# Designing a minibinder against the MlrC C-terminal domain-containing protein: a review of the interface

The target is the microcystin LR degradation protein MlrC C-terminal domain-containing protein from Chlorogloea sp. CCALA 695; the chain used here may be one domain of it. The binder is a 94-residue helical minibinder.

Target sequence: MTVEIVSLSNKLTTGGTAVCKGILEFSNYSKDGETKTSLSYEGYGAAAVSLMNAGVYSNGIAIGYVDIVDRTPVFKINSFIHTGLPIVVAEEEFVMTTLG

Starting binder sequence: SRRARKEALLQMLANLMFEMSMLMAEYEVNPDASLDEVIPEMVERAEPLAELFGPGAEDIIQQFRRAKSKKELRRTYERFNRFATEEVERILAS

## The strand face and the helices that cover it

The site is a face of target strands. Its central stretch runs from Ile61 to Ile68, with Met1, Thr2, Phe26, Leu39, Phe75, Asn78, Ser79, Ile81, His82 and Thr83 around it. Much of this surface is hydrophobic, so a binder must cover greasy side chains while satisfying polar groups at the strands.

Binder helix 1 does most of the covering. In the starting design, Gln11 lies against target Ile61, Ala14 and Met17 against Ile63, and Met22 against Val66. Phe18 reaches Met1, Phe26, Val66 and Phe75, while Ala25 and Val29 meet Ile68. Ser21 contacts Tyr65 and Val66 and hydrogen-bonds to the backbone of Val66. Helix 4 adds Val88, against Ile63.

Structures and outcomes alike are computed, not measured: each effect comes from comparing how a structure prediction model rates the interfaces.

## Helix 1 and helix 4 along the isoleucines

The first candidate carries one helix 1 replacement, Leu10→His. It is expected to be a far weaker binder than the starting design, which remains the incumbent. Leu10 only grazes target Ile61, Ile63 and Ile81, and with His10 the model no longer places the binder reliably. A likely reason is that histidine is more polar than leucine and suits this greasy neighborhood less well.

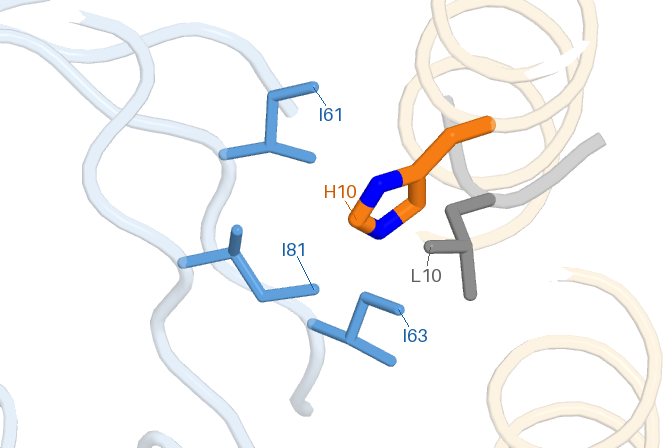
Leu10→His, with the old side chain in gray, the new one in orange and target residues Ile61, Ile63 and Ile81 in blue. Only one of the repeated predictions is pictured each time, with dashes for its possible hydrogen bonds; the text counts only contacts that most of the models share.

On helix 4, the next candidate makes the replacement Leu92→Ile. It is expected to be a stronger binder and becomes the incumbent. Leu92 makes only light contact with target Ile81, whereas Ile92 sits firmly against it. Binder Glu7 also gains contact with Ile61. The branched side chain probably fits better beside Ile81, though the shift at Glu7 may contribute.

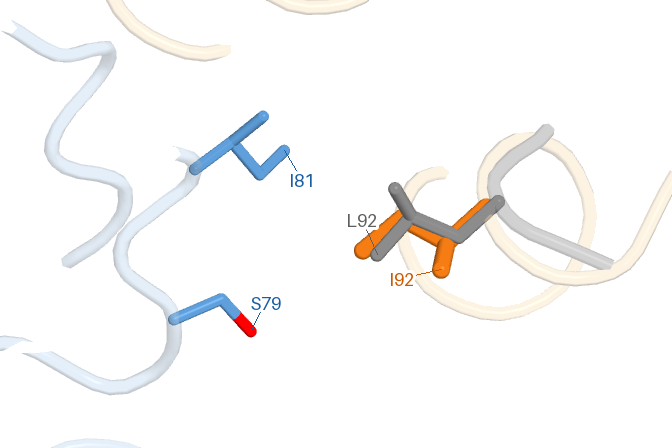
Leu92→Ile on binder helix 4, near target residues Ser79 and Ile81.

Further along helix 1, Ala25→Phe is tried alone. The candidate is expected to be a weaker binder, so the incumbent is kept. Phe25 retains the contact with target Ile68 and adds Pro73, so contact loss cannot explain the result. The aromatic ring may simply be too bulky here.

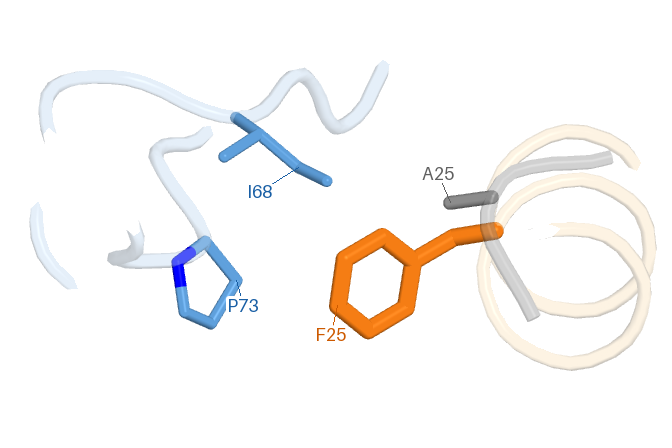
Ala25→Phe on binder helix 1, near target residues Ile68 and Pro73.

Another candidate pairs Glu7→Lys on helix 1 with Thr85→Val on helix 4. Together they are expected to give a weaker binder, and the incumbent holds. Lys7 makes only glancing contact with target Ile61 and Thr83, where Glu7 had rested against Ile61. Residue 85 stays at the margin, near Asn78, before and after. Met17 gains Gly64, which evidently does not compensate. The weakened Ile61 contact may matter, but the pair leaves the cause unassigned.

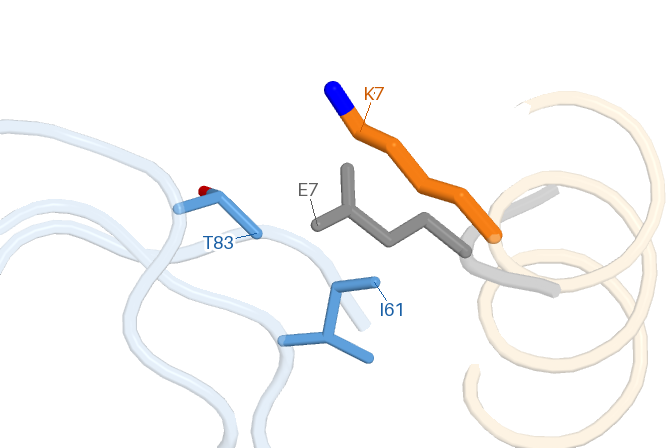
Glu7→Lys on binder helix 1, near target residues Ile61 and Thr83.

## The Phe18 cluster and its neighbors

Attention moves to the center of helix 1, with Phe18→Met joined by Val88→Met on helix 4. This candidate is expected to be a much weaker binder; the incumbent is unchanged. Phe18 had touched target Met1, Phe26, Val66 and Phe75, and Val88 had covered Ile63. The model gives no dependable placement for the new pair. Losing the aromatic ring is a plausible cause, but Val88→Met could share the blame.

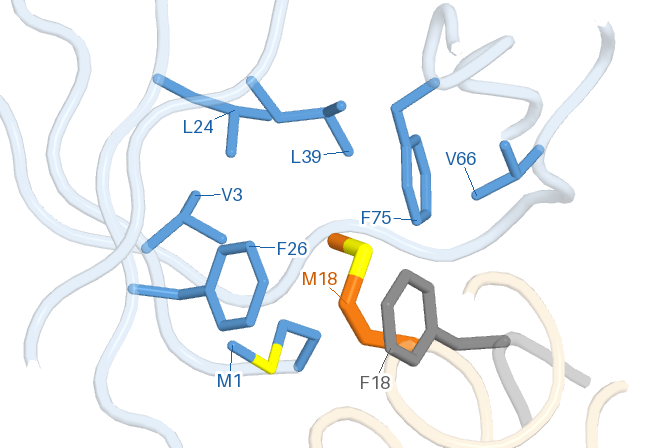
Phe18→Met, surrounded by target residues including Met1, Phe26, Leu39, Val66 and Phe75.

Next come Leu10→Gly and Phe18→Ile, both on helix 1. The candidate is expected to bind far more weakly, leaving the incumbent in place. Both replacements remove side-chain bulk facing hydrophobic target residues: the isoleucines near position 10 and the Phe26 and Phe75 cluster near position 18. That loss is a reasonable explanation, though the two effects cannot be separated, and the new contacts are too uncertain to read.

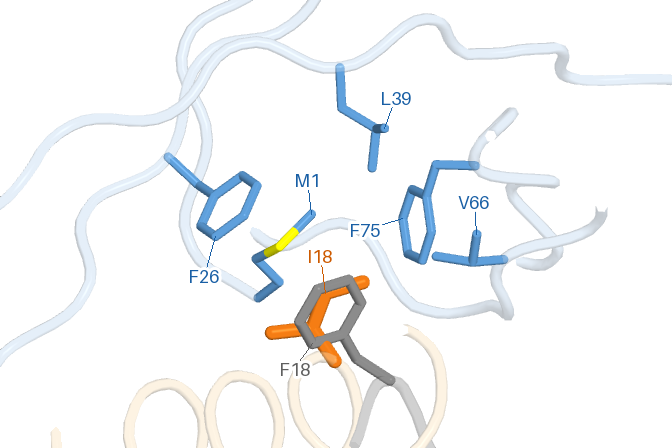
Phe18→Ile, near target residues Met1, Phe26, Leu39, Val66 and Phe75.

A different pair on the same helix is Leu10→Phe with Met17→Leu. It too is expected to be a far weaker binder, and the incumbent carries on. Phe10 is still hydrophobic but larger and more rigid than leucine, so size may be the problem near Ile61, Ile63 and Ile81. Met17, which covers target Ile63, changes at the same time, and no trustworthy arrangement shows which replacement does the damage.

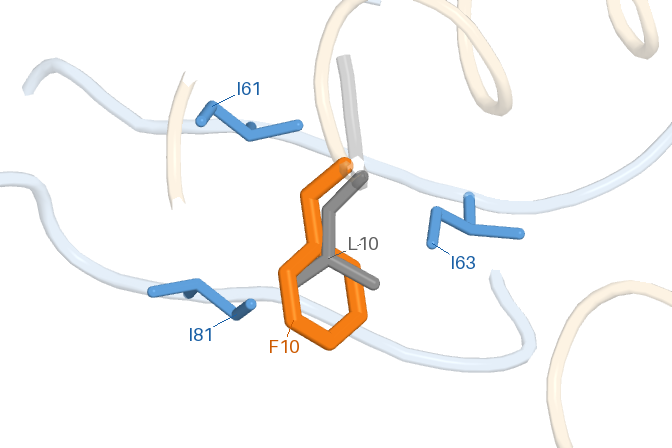
Leu10→Phe, near target residues Ile61, Ile63 and Ile81.

Phe18→Met returns, now beside Met22→Ile. The prediction is a much weaker binder, so the incumbent is retained. Before the replacements, Phe18 fills the cluster around target Phe26 and Phe75, and Met22 lies against Val66. Afterwards the interface is not predicted with confidence. A flexible methionine may be a poor stand-in for an aromatic ring, but the contribution of Ile22 remains unknown.

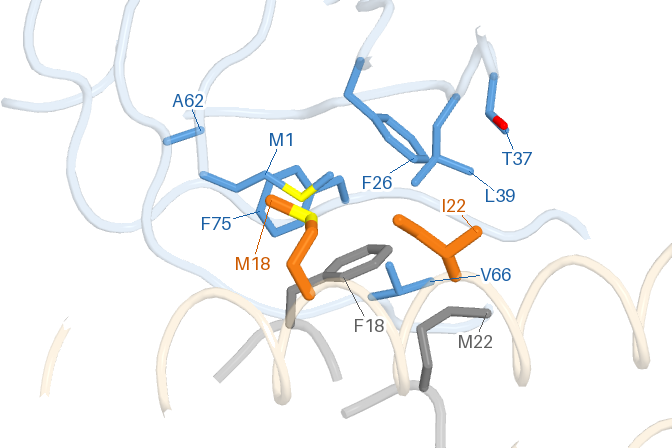
Phe18→Met and Met22→Ile, near target residues including Met1, Phe26, Leu39, Val66 and Phe75.

The following candidate combines Gln11→Phe and Phe18→Ala. It is expected to be a far weaker binder and does not displace the incumbent. Ala18 is much too small to reach everything Phe18 touches, while Phe11 puts a large ring where glutamine had met target Ile61. Either change could be harmful; the unreliable predicted placement does not separate them.

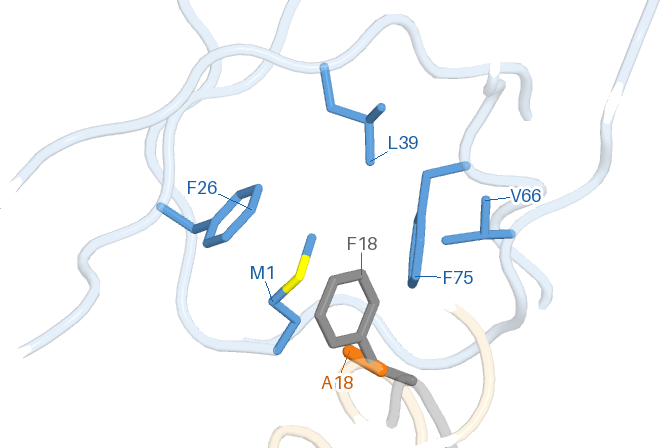
Phe18→Ala, near target residues Met1, Phe26, Leu39, Val66 and Phe75.

Leucine is then tested at two positions, as Phe18→Leu and Val88→Leu. Expected binding drops steeply, and the incumbent stands. Leu18 keeps hydrophobic character but lacks the ring that meets target Phe26 and Phe75, so greasiness alone may not be enough. Val88 had been in contact with Ile63, and its replacement may also contribute. The new contacts cannot be assigned.

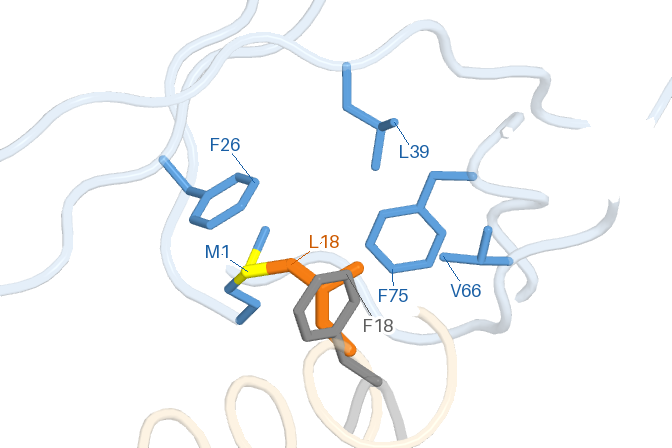
Phe18→Leu, near target residues Met1, Phe26, Leu39, Val66 and Phe75.

## Ser21, Tyr77 and the Tyr65 side

At the polar contact, Ser21→Glu is combined with Tyr77→Phe on helix 4. This candidate is expected to be a far weaker binder, and the incumbent is kept. Ser21 is small, touches target Tyr65 and Val66, and hydrogen-bonds to Val66's backbone. Glutamate is larger and charged, a likely poor fit here. Tyr77 only brushes Tyr65, but losing its hydroxyl may also count; the model's uncertainty leaves both possibilities open.

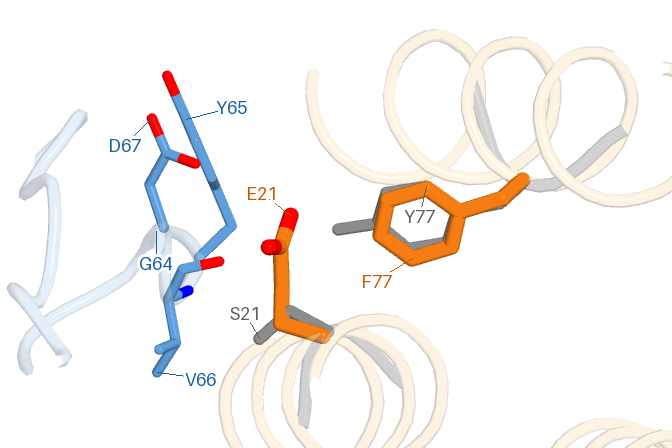
Ser21→Glu and Tyr77→Phe, laid onto the earlier design's pose near target residues Gly64, Tyr65, Val66 and Asp67.

In a binder loop, Ser69→Thr is the sole replacement. The candidate is expected to bind about as well as the incumbent, which is not replaced. Neither side chain has a lasting contact with the target, and the replacement preserves the hydroxyl while adding a methyl group. A neutral result fits a position outside the interface.

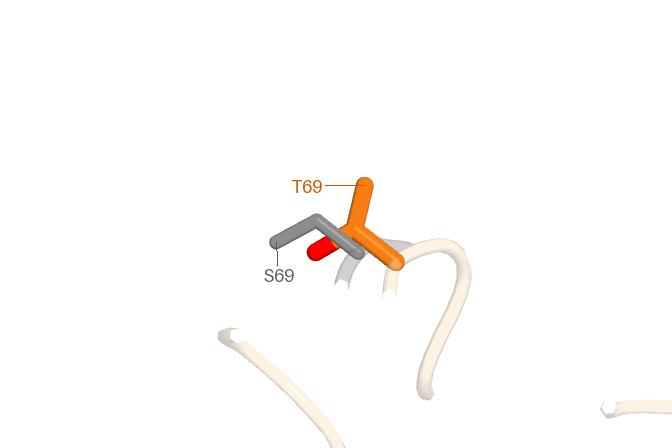
Ser69→Thr in the binder loop, with no target residue close enough to be drawn.

Ser21→Leu tests the polar position by itself. It is expected to make a far weaker binder, so the incumbent remains. Leucine cannot provide the side-chain hydrogen bond that serine makes to the backbone of target Val66, and it is bulkier. Those differences probably explain the drop, although the new placement is too uncertain to show what replaces the old contacts.

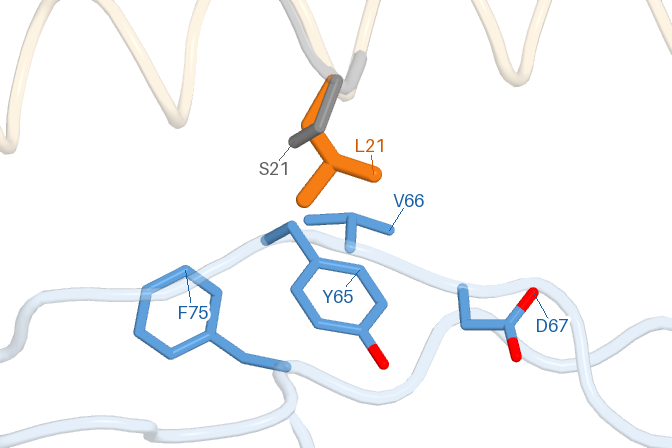
Ser21→Leu, laid onto the earlier design's pose near target residues Tyr65, Val66, Asp67 and Phe75.

Tyr77→Asn is also examined alone. The candidate is expected to be a much weaker binder, and the incumbent survives. Tyr77's light contact with target Tyr65 disappears, as the smaller, non-aromatic asparagine finds no steady partner. That may contribute, but so slight a contact does not fully explain so large an effect.

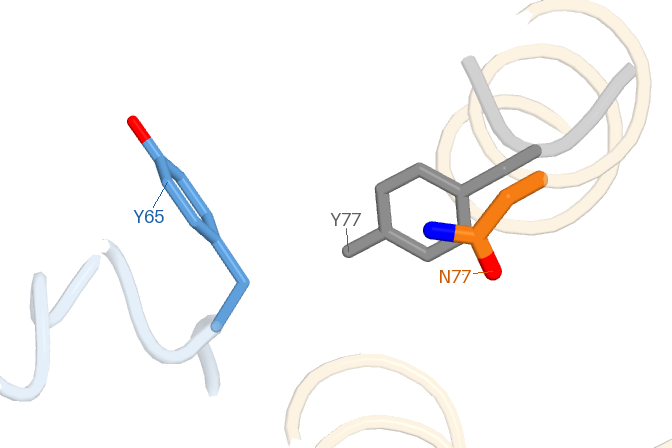
Tyr77→Asn on binder helix 4, near target residue Tyr65.

## The Gln11 end of helix 1

Two neighboring replacements, Gln11→Val and Ala14→Ile, form the next candidate. It is expected to be a far weaker binder; the incumbent does not change. Gln11 had met target Ile61, and the small Ala14 had met Ile63. Ile14 may be too bulky for the close approach of the helix, but Val11 changes alongside it, and no reliable new interface resolves the question.

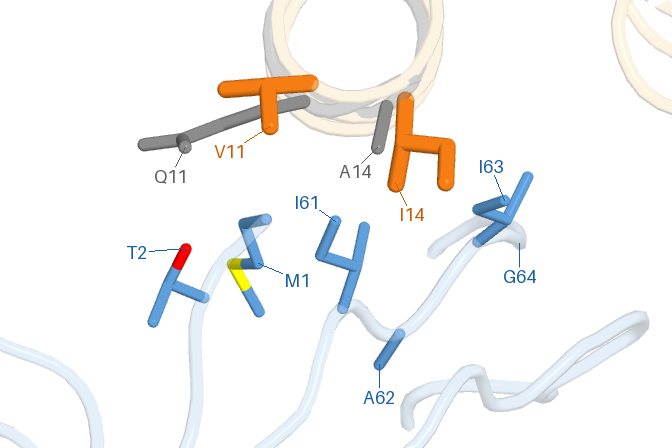
Gln11→Val and Ala14→Ile, laid onto the earlier design's pose near target residues including Met1, Thr2, Ile61 and Ile63.

Gln11→Trp is then tried without a partner. It is expected to bind far more weakly, and the incumbent is retained. Trp11 forms a hydrogen bond to target Thr2, but its own packing against Ile61 is gone. Glu7 also loses Ile61, and Ser21 loses its packing on Val66. The large side chain probably disturbs its surroundings, at a cost the new hydrogen bond does not repay.

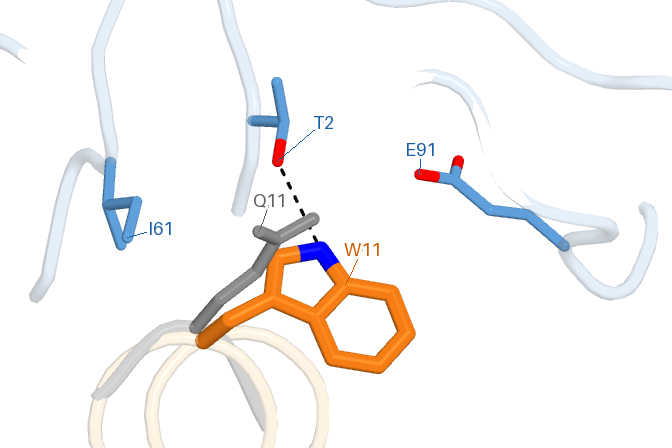
Gln11→Trp, with the old binder laid onto the new pose near target residues Thr2, Ile61 and Glu91.

Glu7→Ser and Phe18→Lys come together in another helix 1 candidate. Its expected binding is far weaker than the incumbent's, so nothing is carried forward. Lys18 would bring a positive charge to the hydrophobic cluster of target Met1, Phe26, Val66 and Phe75, a likely penalty. Ser7 is also shorter than the glutamate that met Ile61, and its share cannot be isolated.

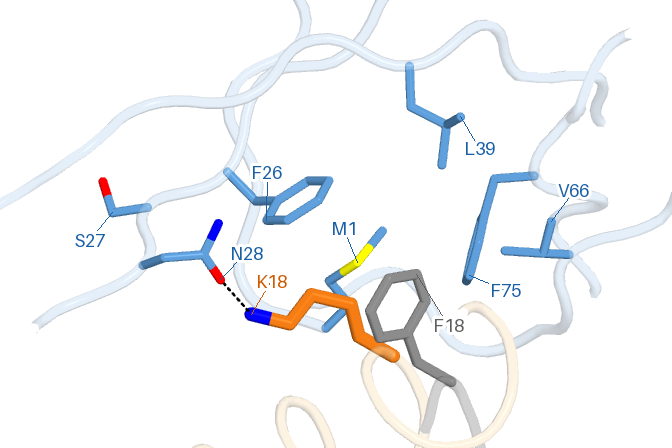
Phe18→Lys, near target residues including Met1, Phe26, Leu39, Val66 and Phe75.

## Helix 1 ends and the helix 4 flank

Asn15→Asp and Ala25→Val are introduced together. This candidate is expected to be a stronger binder and becomes the incumbent. Val25 keeps target Ile68 and adds Val66, while Asp15 continues to graze Met1 and Thr2. Met17 gains Gly64, but Glu7 loses Ile61. The modest increase in hydrophobic bulk at position 25 is a plausible help; the pair does not prove it.

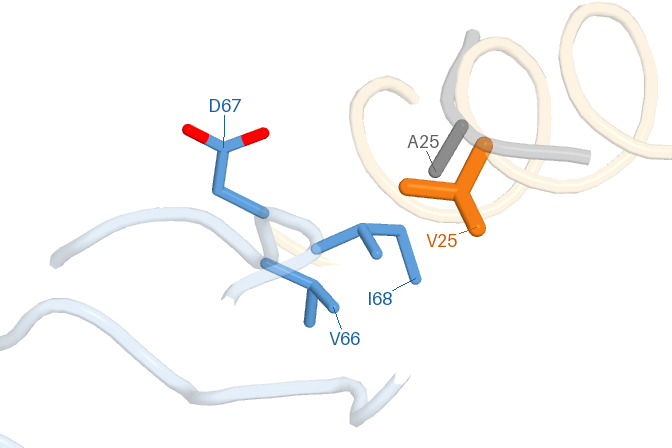
Ala25→Val on binder helix 1, near target residues Val66, Asp67 and Ile68.

The next candidate joins Gln11→Ala with Asn81→Leu on helix 4. It is expected to be a stronger binder and takes over as the incumbent. Ala11 gives up glutamine's hydrogen bond to target Thr2 but still contacts Ile61. Leu81 settles against Tyr65, which Asn81 had only skimmed. This added hydrophobic contact may outweigh the lost hydrogen bond, although the two replacements are not tested separately.

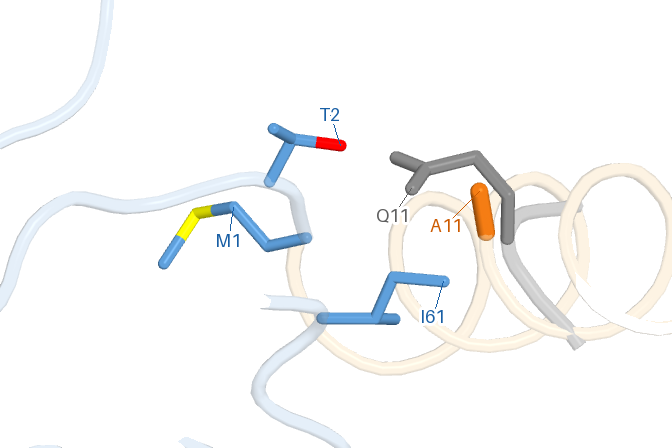
Gln11→Ala on binder helix 1, near target residues Met1, Thr2 and Ile61.

## The assembled interface

The best design overall is this incumbent, carrying Leu92→Ile, Asn15→Asp, Ala25→Val, Gln11→Ala and Asn81→Leu. It is expected to be a far stronger binder than the starting design, and its interface is predicted with confidence.

Final binder sequence: SRRARKEALLAMLADLMFEMSMLMVEYEVNPDASLDEVIPEMVERAEPLAELFGPGAEDIIQQFRRAKSKKELRRTYERFLRFATEEVERIIAS

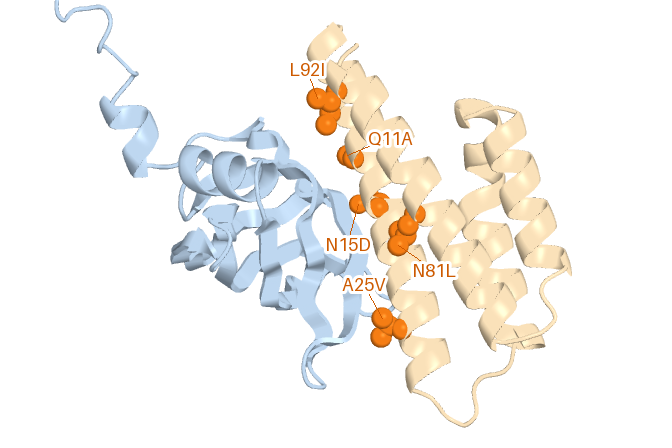
The whole final complex, with the target in pale blue, the binder in pale orange and the side chains that differ from the start as orange spheres.

## What this target wants from a binder

The predictions favor a hydrophobic helix 1 with close control of size. Phe18 is the center, meeting target Met1, Phe26, Val66 and Phe75. Methionine, isoleucine, leucine, alanine and lysine all accompany large predicted losses there, but always with a second replacement, so keeping phenylalanine is well-supported advice rather than an isolated result.

Position 21 favors a small side chain that can hydrogen-bond to the backbone of target Val66. Leucine fails there in the predictions on its own; glutamate does so only in a pair. Position 10 favors leucine near the target isoleucines: histidine alone is unfavorable, while glycine and phenylalanine are less certain because each has a partner.

At position 11, alanine is compatible with the best predicted interface, and tryptophan alone is best avoided. Position 25 appears to favor medium bulk: valine appears in an improved pair, whereas phenylalanine alone is predicted to weaken binding. Keeping Ala14 and Met17 against Ile63, and Met22 against Val66, is prudent, though their replacements are never isolated.

On helix 4, the predictions favor Ile92 against target Ile81 and are consistent with Leu81 against Tyr65. Tyr77 deserves to stay despite its light contact, since asparagine alone is predicted to be costly. Val88 covers Ile63 and is best left alone until tested singly. Loop position 69 tolerates serine or threonine and offers little leverage.